# Side-chain swaps in a minibinder for an OmpH family protein

Our target was an OmpH family outer membrane protein from Flavobacteriaceae.

Target sequence: MKKFSVLITFLFFAIAANAQSKIGTIDAEYIINNMPEISTVNNGVQNYNESLQADVEQAIRTYEGLIKNYQDSTAVFTEDIKKQRENQILGLENEIKQFRQRSQVMMQMKRNELTQPLYQKIDAAMQEVIKEEGYTQIFHAGGGALAYSKPGSDITEKVMEKLGISIEDVNTTQPSADSNNANSN

Starting binder sequence: GLLERRVRFATEIMLDIIQLVPQLQRRLRELIRRNEHWARIRARRGGGPGDAEIERRERENVARLTTMIIMNTIRAIKALIVIIRLLA

The two are predicted to dock like this:
């Protein structure tokens, strides 16, 4: 009874001694910047920004026209017409300010929309690495943000490999066929 | 008056247009720092398959962001010219 109790206690300590965290790090921004799809995202964001800026430029051209008309004709305007035209000018100024502010928010939302599928792919590949290697926590840490990280604790390149980012599939031989058909866009 | 309002409006537009370039410059500096960190890691392990392609993509990403900075600088200059005409 006492010897059996000691054996069970020793077995519990042995089991508890093997329960360990395995902590890793990932630089998701480095991964996404090296995904082939990022050029489509960057072009989409750029095209959206150019569309928004064209709208602002058109509103500014309209504003210039209103100012020029007021300046050219103010000597013949009644006081009521002057006030009407001044209010029209002020209204357009406020519209331009409000549109510009909304455009900044819309740009951030557009980038988030276009990058979401890529981050989902990164997450899926990361989950495979976590499962295969037994990580318990993965921290976002990149660009030398950590003062110290144990060699081999960073999973960024393993996740990139799962995603095929080093996709030319360059092993010890130098294959050149069909890799030319791969679209780097 | 109207003149004071025009000056304030043009100044606000000008300041907003020129704010984007510093933001892009900060993004470029962070991108370069990130690329240098990973270049040191690749060098320490003595290189590997696919490193040339990764390094090419790194250079392309820097070039793309540099191009964005140049284009937005040009846009800011064009907008400044428009604002000057509004004040004339």
């Amino acid at each position: 009874m006492k010897k059996f109790s000691v054996l069970i206690t020793f077995l519990f300590f042995a089991i508890a001694a093997n329960a360990q965290s395995k902590i890793g790090t990932i630089d998701a921004e480095y991964i996404i910047n090296n995904m082939p799809e990022i050029s489509t995202v960057n072009n989409g964001v750029q095209n959206y920004n150019e569309s928004l800026q064209a709208d602002v430029e058109q509103a500014i051209r309209t504003y210039e026209g209103l100012i020029k008309n007021y300046q050219d004709s103010t000597a013949v305007f009644t006081e009521d017409i002057k006030k009407q035209r001044e209010n029209q000018i002020l209204g357009l100024e406020n519209e331009i300010k409000q549109f510009r502010q909304r455009s900044q928010v819309m740009m951030q939302m557009k980038r988030n929309e276009l990058t979401q599928p890529l981050y989902q792919k990164i997450d899926a590949a990361m989950q495979e690495v976590i499962k295969e290697e037994g990580y318990t926590q993965i921290f976002h840490a990149g660009g030398g943000a950590l003062a110290y990280s144990k060699p081999g604790s960073d999973i960024t390149e393993k996740v990139m490999e799962k995603l095929g980012i080093s996709i030319e599939d360059v092993n010890t031989t130098q294959p050149s066929a069909d890799s030319n058909n791969a679209n780097s866009n | 008056g109207l003149l004071e309002r025009r000056v304030r409006f043009a100044t606000e537009i000008m300041l907003d247009i020129i704010q984007l370039v510093p933001q892009l410059q900060r993004r470029l500096r962070e991108l370069i720092r990130r690329n240098e960190h990973w270049a040191r890691i690749r060098a320490r392990r003595g290189g590997g398959p696919g490193d040339a392609e990764i390094e090419r993509r790194e250079r392309e990403n820097v070039a793309r962001l540099t191009t964005m900075i140049i284009m937005n600088t040009i846009r800011a200059i064009k907008a400044l010219i428009v604002i000057i005409r509004l004040l004339a």

Every structure and every effect on binding here was computed rather than measured.

## 1. I54->V

Against the target, the I54->V mutant was predicted to perform on par with the start, which remained the working design. On the binder's second helix, I54 had rested against target S166, while the shorter valine only grazed target Y30, N34 and S166. Apparently isoleucine had offered little that valine could not.

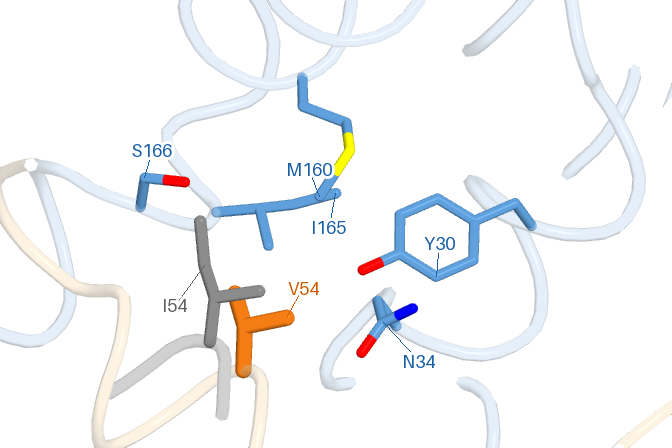
I54->V, with the old side chain in gray, the new one in orange, and target residues including Y30, N34 and S166 in blue. Each close-up shows one of several predicted models, with close polar atoms joined by dashes; the description keeps to bonds found in a majority of the models.

## 2. F9->K

With F9->K, the binder was predicted to grip the target far worse. F9, on the first helix, had nestled against target Y63, E93 and I96, and with lysine there the binder could not be placed reliably. A flexible, charged chain was probably a poor substitute for a ring beside tyrosine and isoleucine, even with a glutamate nearby.

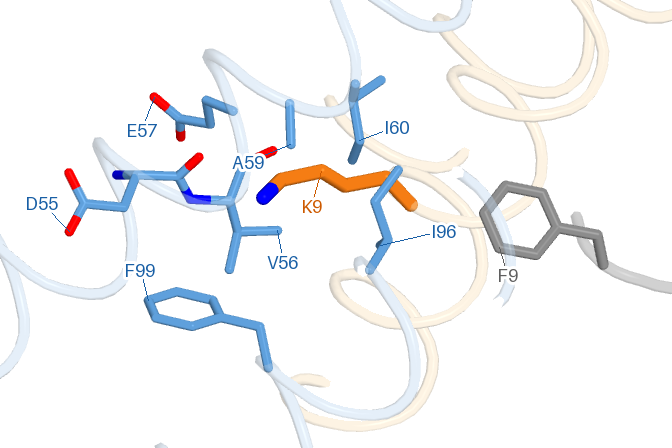
F9->K laid onto the earlier pose, near target V56, I60, I96 and F99.

## 3. R42->H

The R42->H swap was expected to hurt binding. This first-helix arginine had made a hydrogen bond to target Y30, and the mutant's position on the target was uncertain. Histidine may simply have been too short to make the same bond.

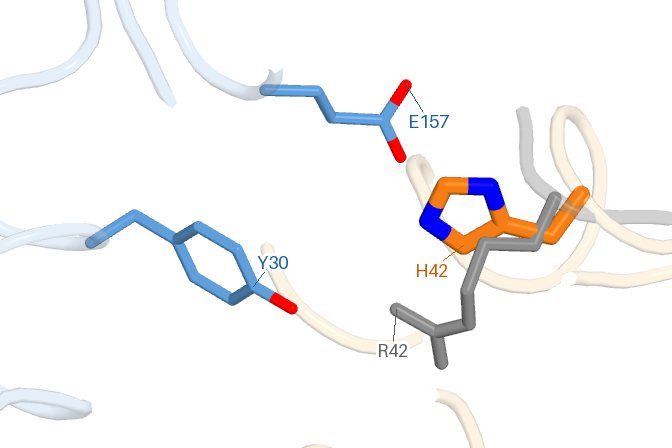
R42->H laid onto the earlier pose, with target Y30 and E157.

## 4. R6->D

The R6->D mutant performed far worse than the working design in the prediction. Near the beginning of the first helix, R6 had lain against target I67, and no dependable binding arrangement emerged with aspartate. We could suspect the loss of arginine's long carbon stem, the reversed charge, or both.

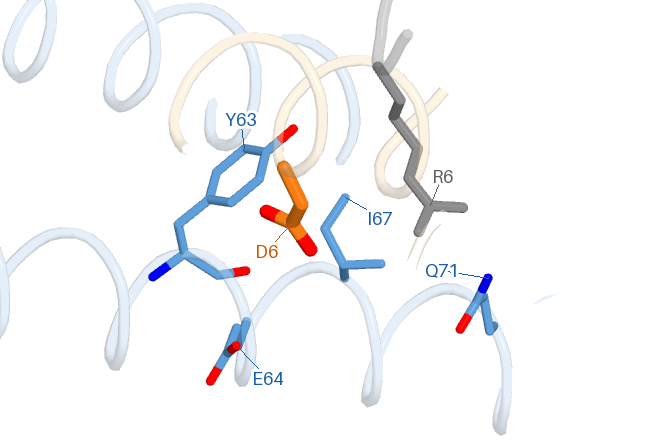
R6->D laid onto the earlier pose, with target Y63, E64, I67 and Q71.

## 5. R64->F

With R64->F, the binder's predicted grip became far better. On the second helix, arginine had leaned on target N42, whereas phenylalanine covered both N42 and Q46. Notice that both partners were polar. Their flat amides and methylene groups could still offer a ring a surface to lie on, which plausibly explained the gain. This mutant became the working design.

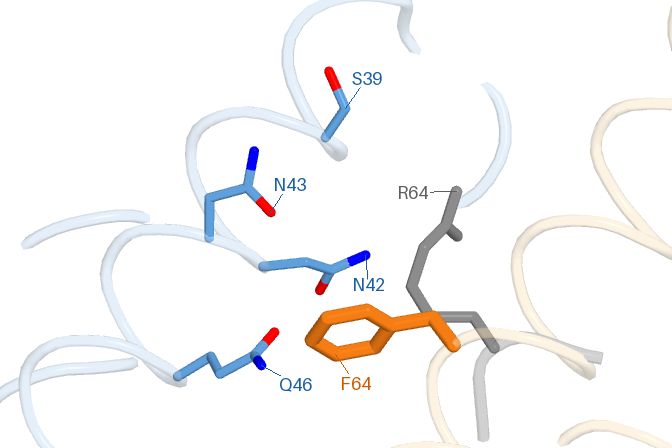
R64->F beside target S39, N42, N43 and Q46.

## 6. R75->P

The R75->P swap came out neutral for predicted binding and was not kept. Proline gave up a salt bridge to target E50 but still touched Q53, while binder M68 and M71 picked up target N49 and E50. Those gains may have compensated, although you might have expected a proline within the second helix to be costly.

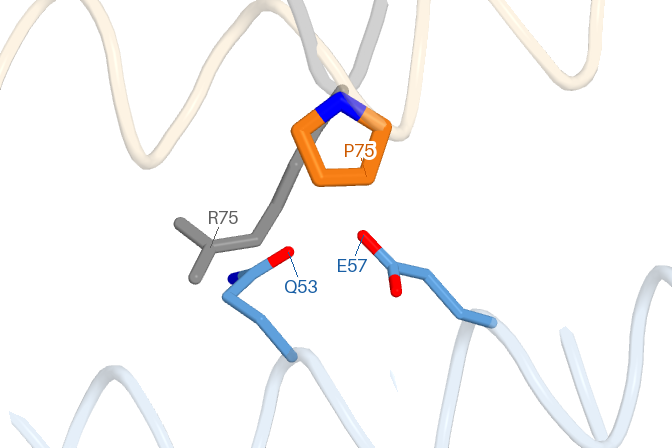
R75->P near target Q53 and E57, with the old binder laid onto the new pose.

## 7. E12->D + R33->E

Against the target, the E12->D + R33->E mutant was modelled as level with the working design, which stayed unchanged. Both swaps sat on the first helix. The shorter D12 preserved the salt bridge to target K97 but lost a backbone hydrogen bond with target R100. Binder position 33 had no stable partner before or after, which probably made its charge reversal tolerable.

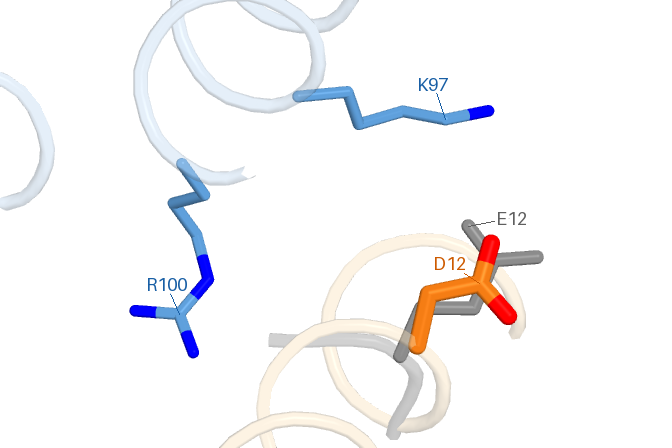
E12->D with target K97 and R100.

## 8. R33->S

With R33->S, the binder was expected to hold the target about as well as before. Neither arginine nor serine engaged the target consistently, so this position again seemed indifferent to its side chain. The working design retained R33.

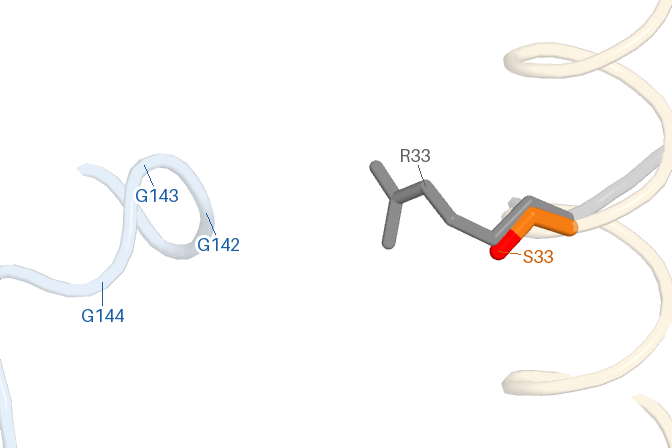
R33->S near target G142, G143 and G144.

## 9. R57->Q + E58->V

The R57->Q + E58->V pair was neutral for computed binding and was left behind. On the second helix, R57 had touched target N34 and P36 and hydrogen-bonded to the N34 backbone; glutamine lay against N34 and I38 without that bond. Valine gave up the bond from binder E58 to target Y30. New contacts, including a hydrogen bond from binder E60 to target S39, may have balanced the losses.

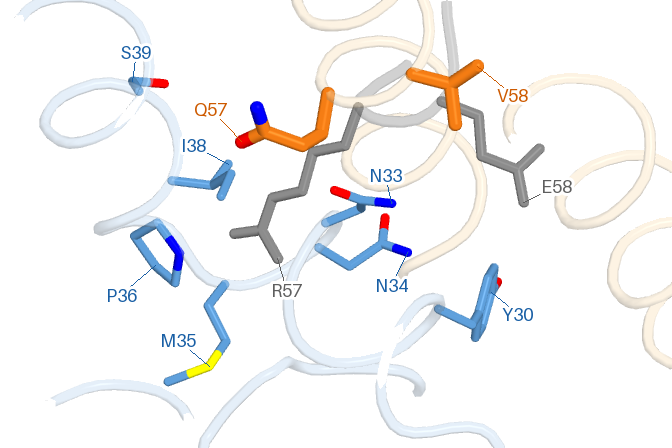
R57->Q + E58->V with target Y30, N34, P36 and I38.

## 10. I17->Y

Against the target, the I17->Y mutant was predicted to perform far better than the working design. Isoleucine, on the first helix, had made no lasting contact. Tyrosine formed a hydrogen bond to target Q53, and binder R75 gained one to target N49. Extra reach and a hydroxyl tip seemed to suit this polar stretch. Y17 joined F64 in the working design.

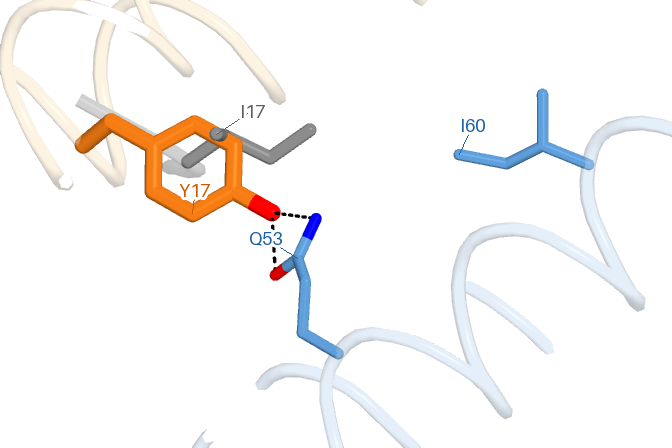
I17->Y with target Q53 and I60.

## 11. F64->Q

With F64->Q, the modelled grip was far worse. In the working design, the ring now lay across target N42 and V45. Glutamine kept only N42, and the bond from binder R75 to target N49 disappeared. A polar amide presumably could not replace a broad hydrophobic face next to valine.

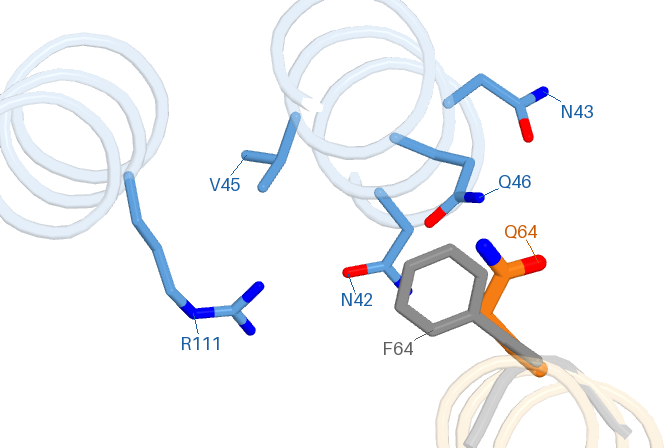
F64->Q among target N42, V45 and Q46.

## 12. F64->D

The F64->D swap hurt predicted binding badly. Aspartate scarcely reached target N42 and lost V45, and binder R75 again let go of target N49. Alongside arginine and glutamine, this suggested that the site preferred a nonpolar surface to a polar group of any charge. F64 stayed.

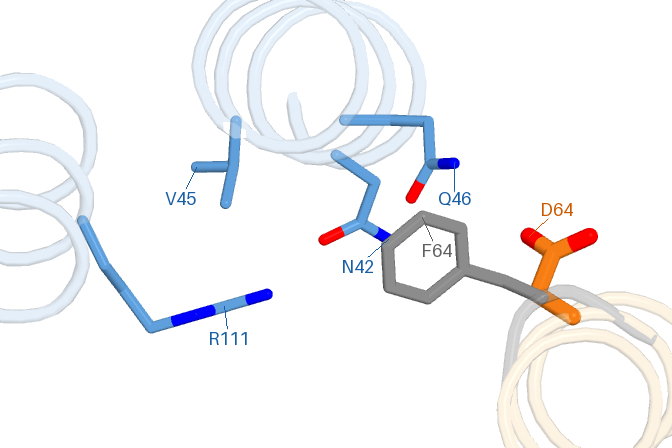
F64->D with target N42, V45, Q46 and R111.

## 13. I54->F + R57->F

The I54->F + R57->F mutant was computed to perform better than the working design. Binder I54 had been touching target I167, whereas F54 also reached Y30, N34, M160 and I165, a largely hydrophobic patch. Binder F57 surrendered the hydrogen bond to the target's N34 backbone but spread over N34, M35, P36 and I38.

Broader packing probably outweighed the lost polar contacts, though this mutant could not divide the credit. Both rings were carried forward.

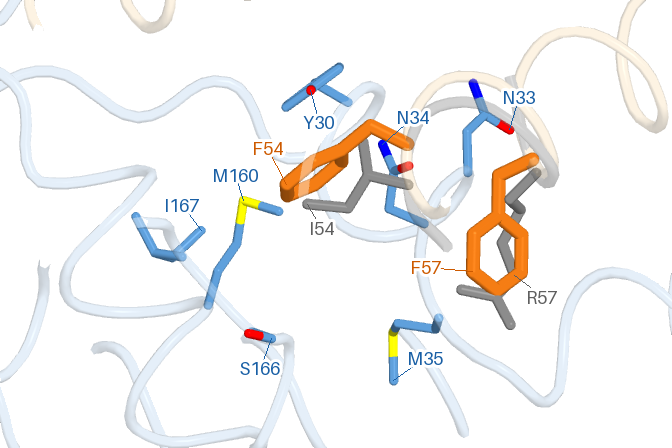
I54->F + R57->F with target Y30, N34, M35, M160 and I167.

## 14. R34->L

With R34->L, the binder was predicted to hold on far more weakly. From the first helix, R34 had formed salt bridges with target D27 and E29. Leucine touched target E29 and Y30 but could pair with neither acid, and binder W38 and F54 each lost some packing. This acidic spot appeared to need a positive partner, and R34 remained.

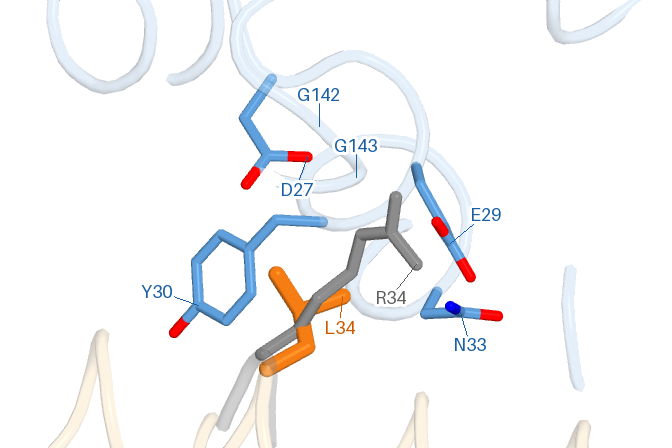
R34->L beside target D27, E29, Y30 and N33.

## 15. W38->Y + F54->I

Together, W38->Y + F54->I hurt modelled binding, and neither was kept. On the first helix, W38 had hydrogen-bonded to target D27 and lain against Y30, D154, T156 and E157. Tyrosine bonded to target D154 and T156 instead and lost E157, while isoleucine merely brushed the patch that binder F54 had covered. Either reduction in size could have been responsible.

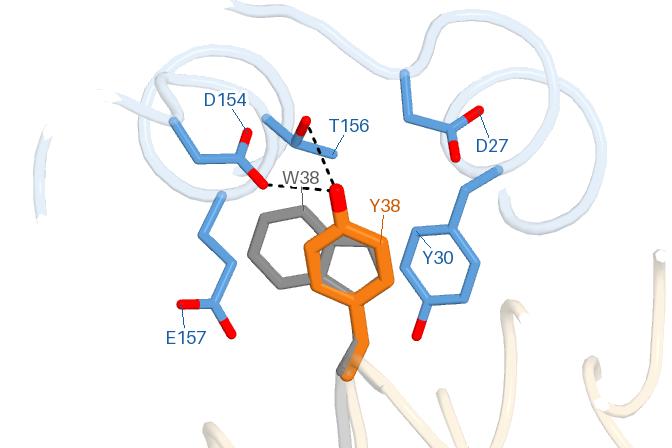
W38->Y with target D27, Y30, D154, T156 and E157.

## 16. G48->K + F64->S

Against the target, the G48->K + F64->S mutant was predicted to fare far worse than the working design. In the binder's loop, G48 had only skimmed target E168, and lysine found no regular partner. Serine lost target V45 and hardly met N42. The earlier swaps made losing F64 the likelier cause, although removing a flexible loop glycine might also have mattered.

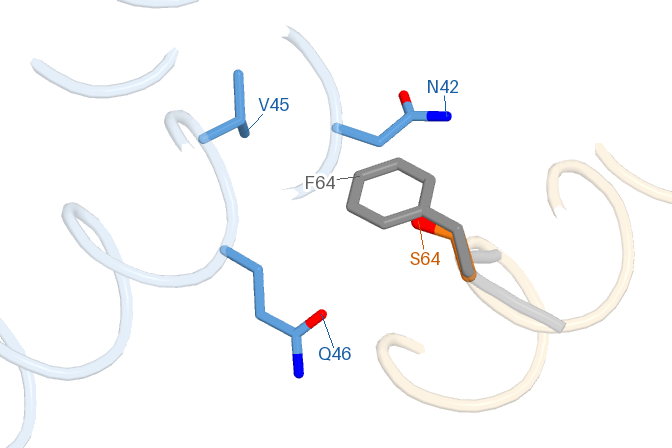
F64->S with target N42, V45 and Q46.

## 17. F54->I

With F54->I alone, the binder's expected grip was worse. Isoleucine made only glancing contact with target Y30, N34, S166 and I167, and no longer reached M160 or I165. This isolated a contribution from the F54 ring, probably its ability to span that patch, and the ring stayed in the working design.

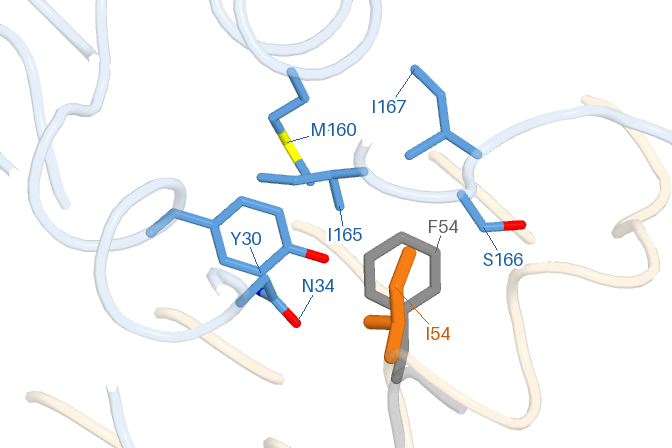
F54->I among target Y30, N34, M160, I165 and I167.

## 18. N61->D

The N61->D swap was predicted to hurt binding severely. On the second helix, N61 had hydrogen-bonded to the target's N33 backbone and to target N42. Aspartate, though nearly identical in shape, made neither bond. The likely reason was that it lacked asparagine's hydrogen-bond donor and brought a negative charge toward a backbone carbonyl. N61 was retained.

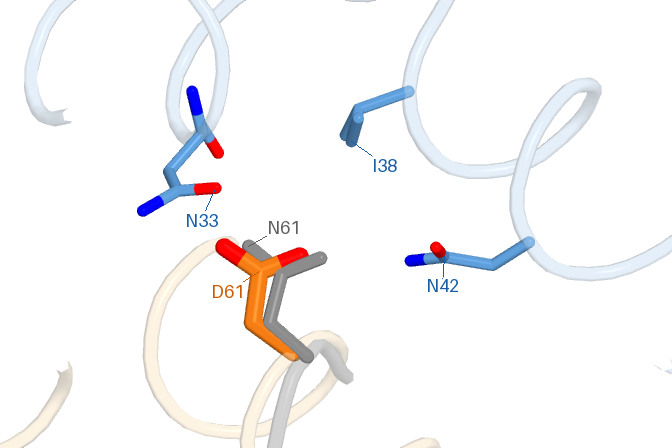
N61->D with target N33, I38 and N42.

## What the target wanted from a binder

The best design overall was mutant 13, carrying I17->Y + I54->F + R57->F + R64->F. It was predicted to bind far better than the start, with a confidently modelled interface.

Final binder sequence: GLLERRVRFATEIMLDYIQLVPQLQRRLRELIRRNEHWARIRARRGGGPGDAEFERFERENVAFLTTMIIMNTIRAIKALIVIIRLLA

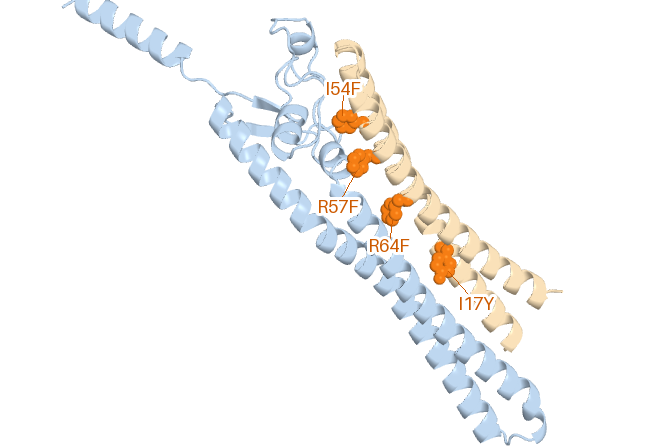
The whole final complex, with the target in pale blue, the binder in pale orange, and the side chains that differ from the start as orange spheres.

So what should we take away? The predictions favored aromatic side chains on both binder helices: F9 against target Y63 and I96, Y17 bonding to target Q53, F54 across target Y30, M160, I165 and I167, and F64 over target N42 and V45. Binder F57 and W38 also made broad contacts, though neither was swapped on its own.

They also favored polar groups matched to particular partners: a positive R34 for target D27 and E29, an amide at N61 for target N33 and N42, and long arginines at binder positions 6 and 42 for target I67 and Y30, respectively.

The swaps tried at binder positions 12, 33 and 75 made little predicted difference. The ones to avoid, by these predictions, were those that put polar or charged groups in place of the binder's F9 or F64, shrank F54, replaced R6, R34 or R42 with shorter, non-positive side chains, or turned N61 into an acid.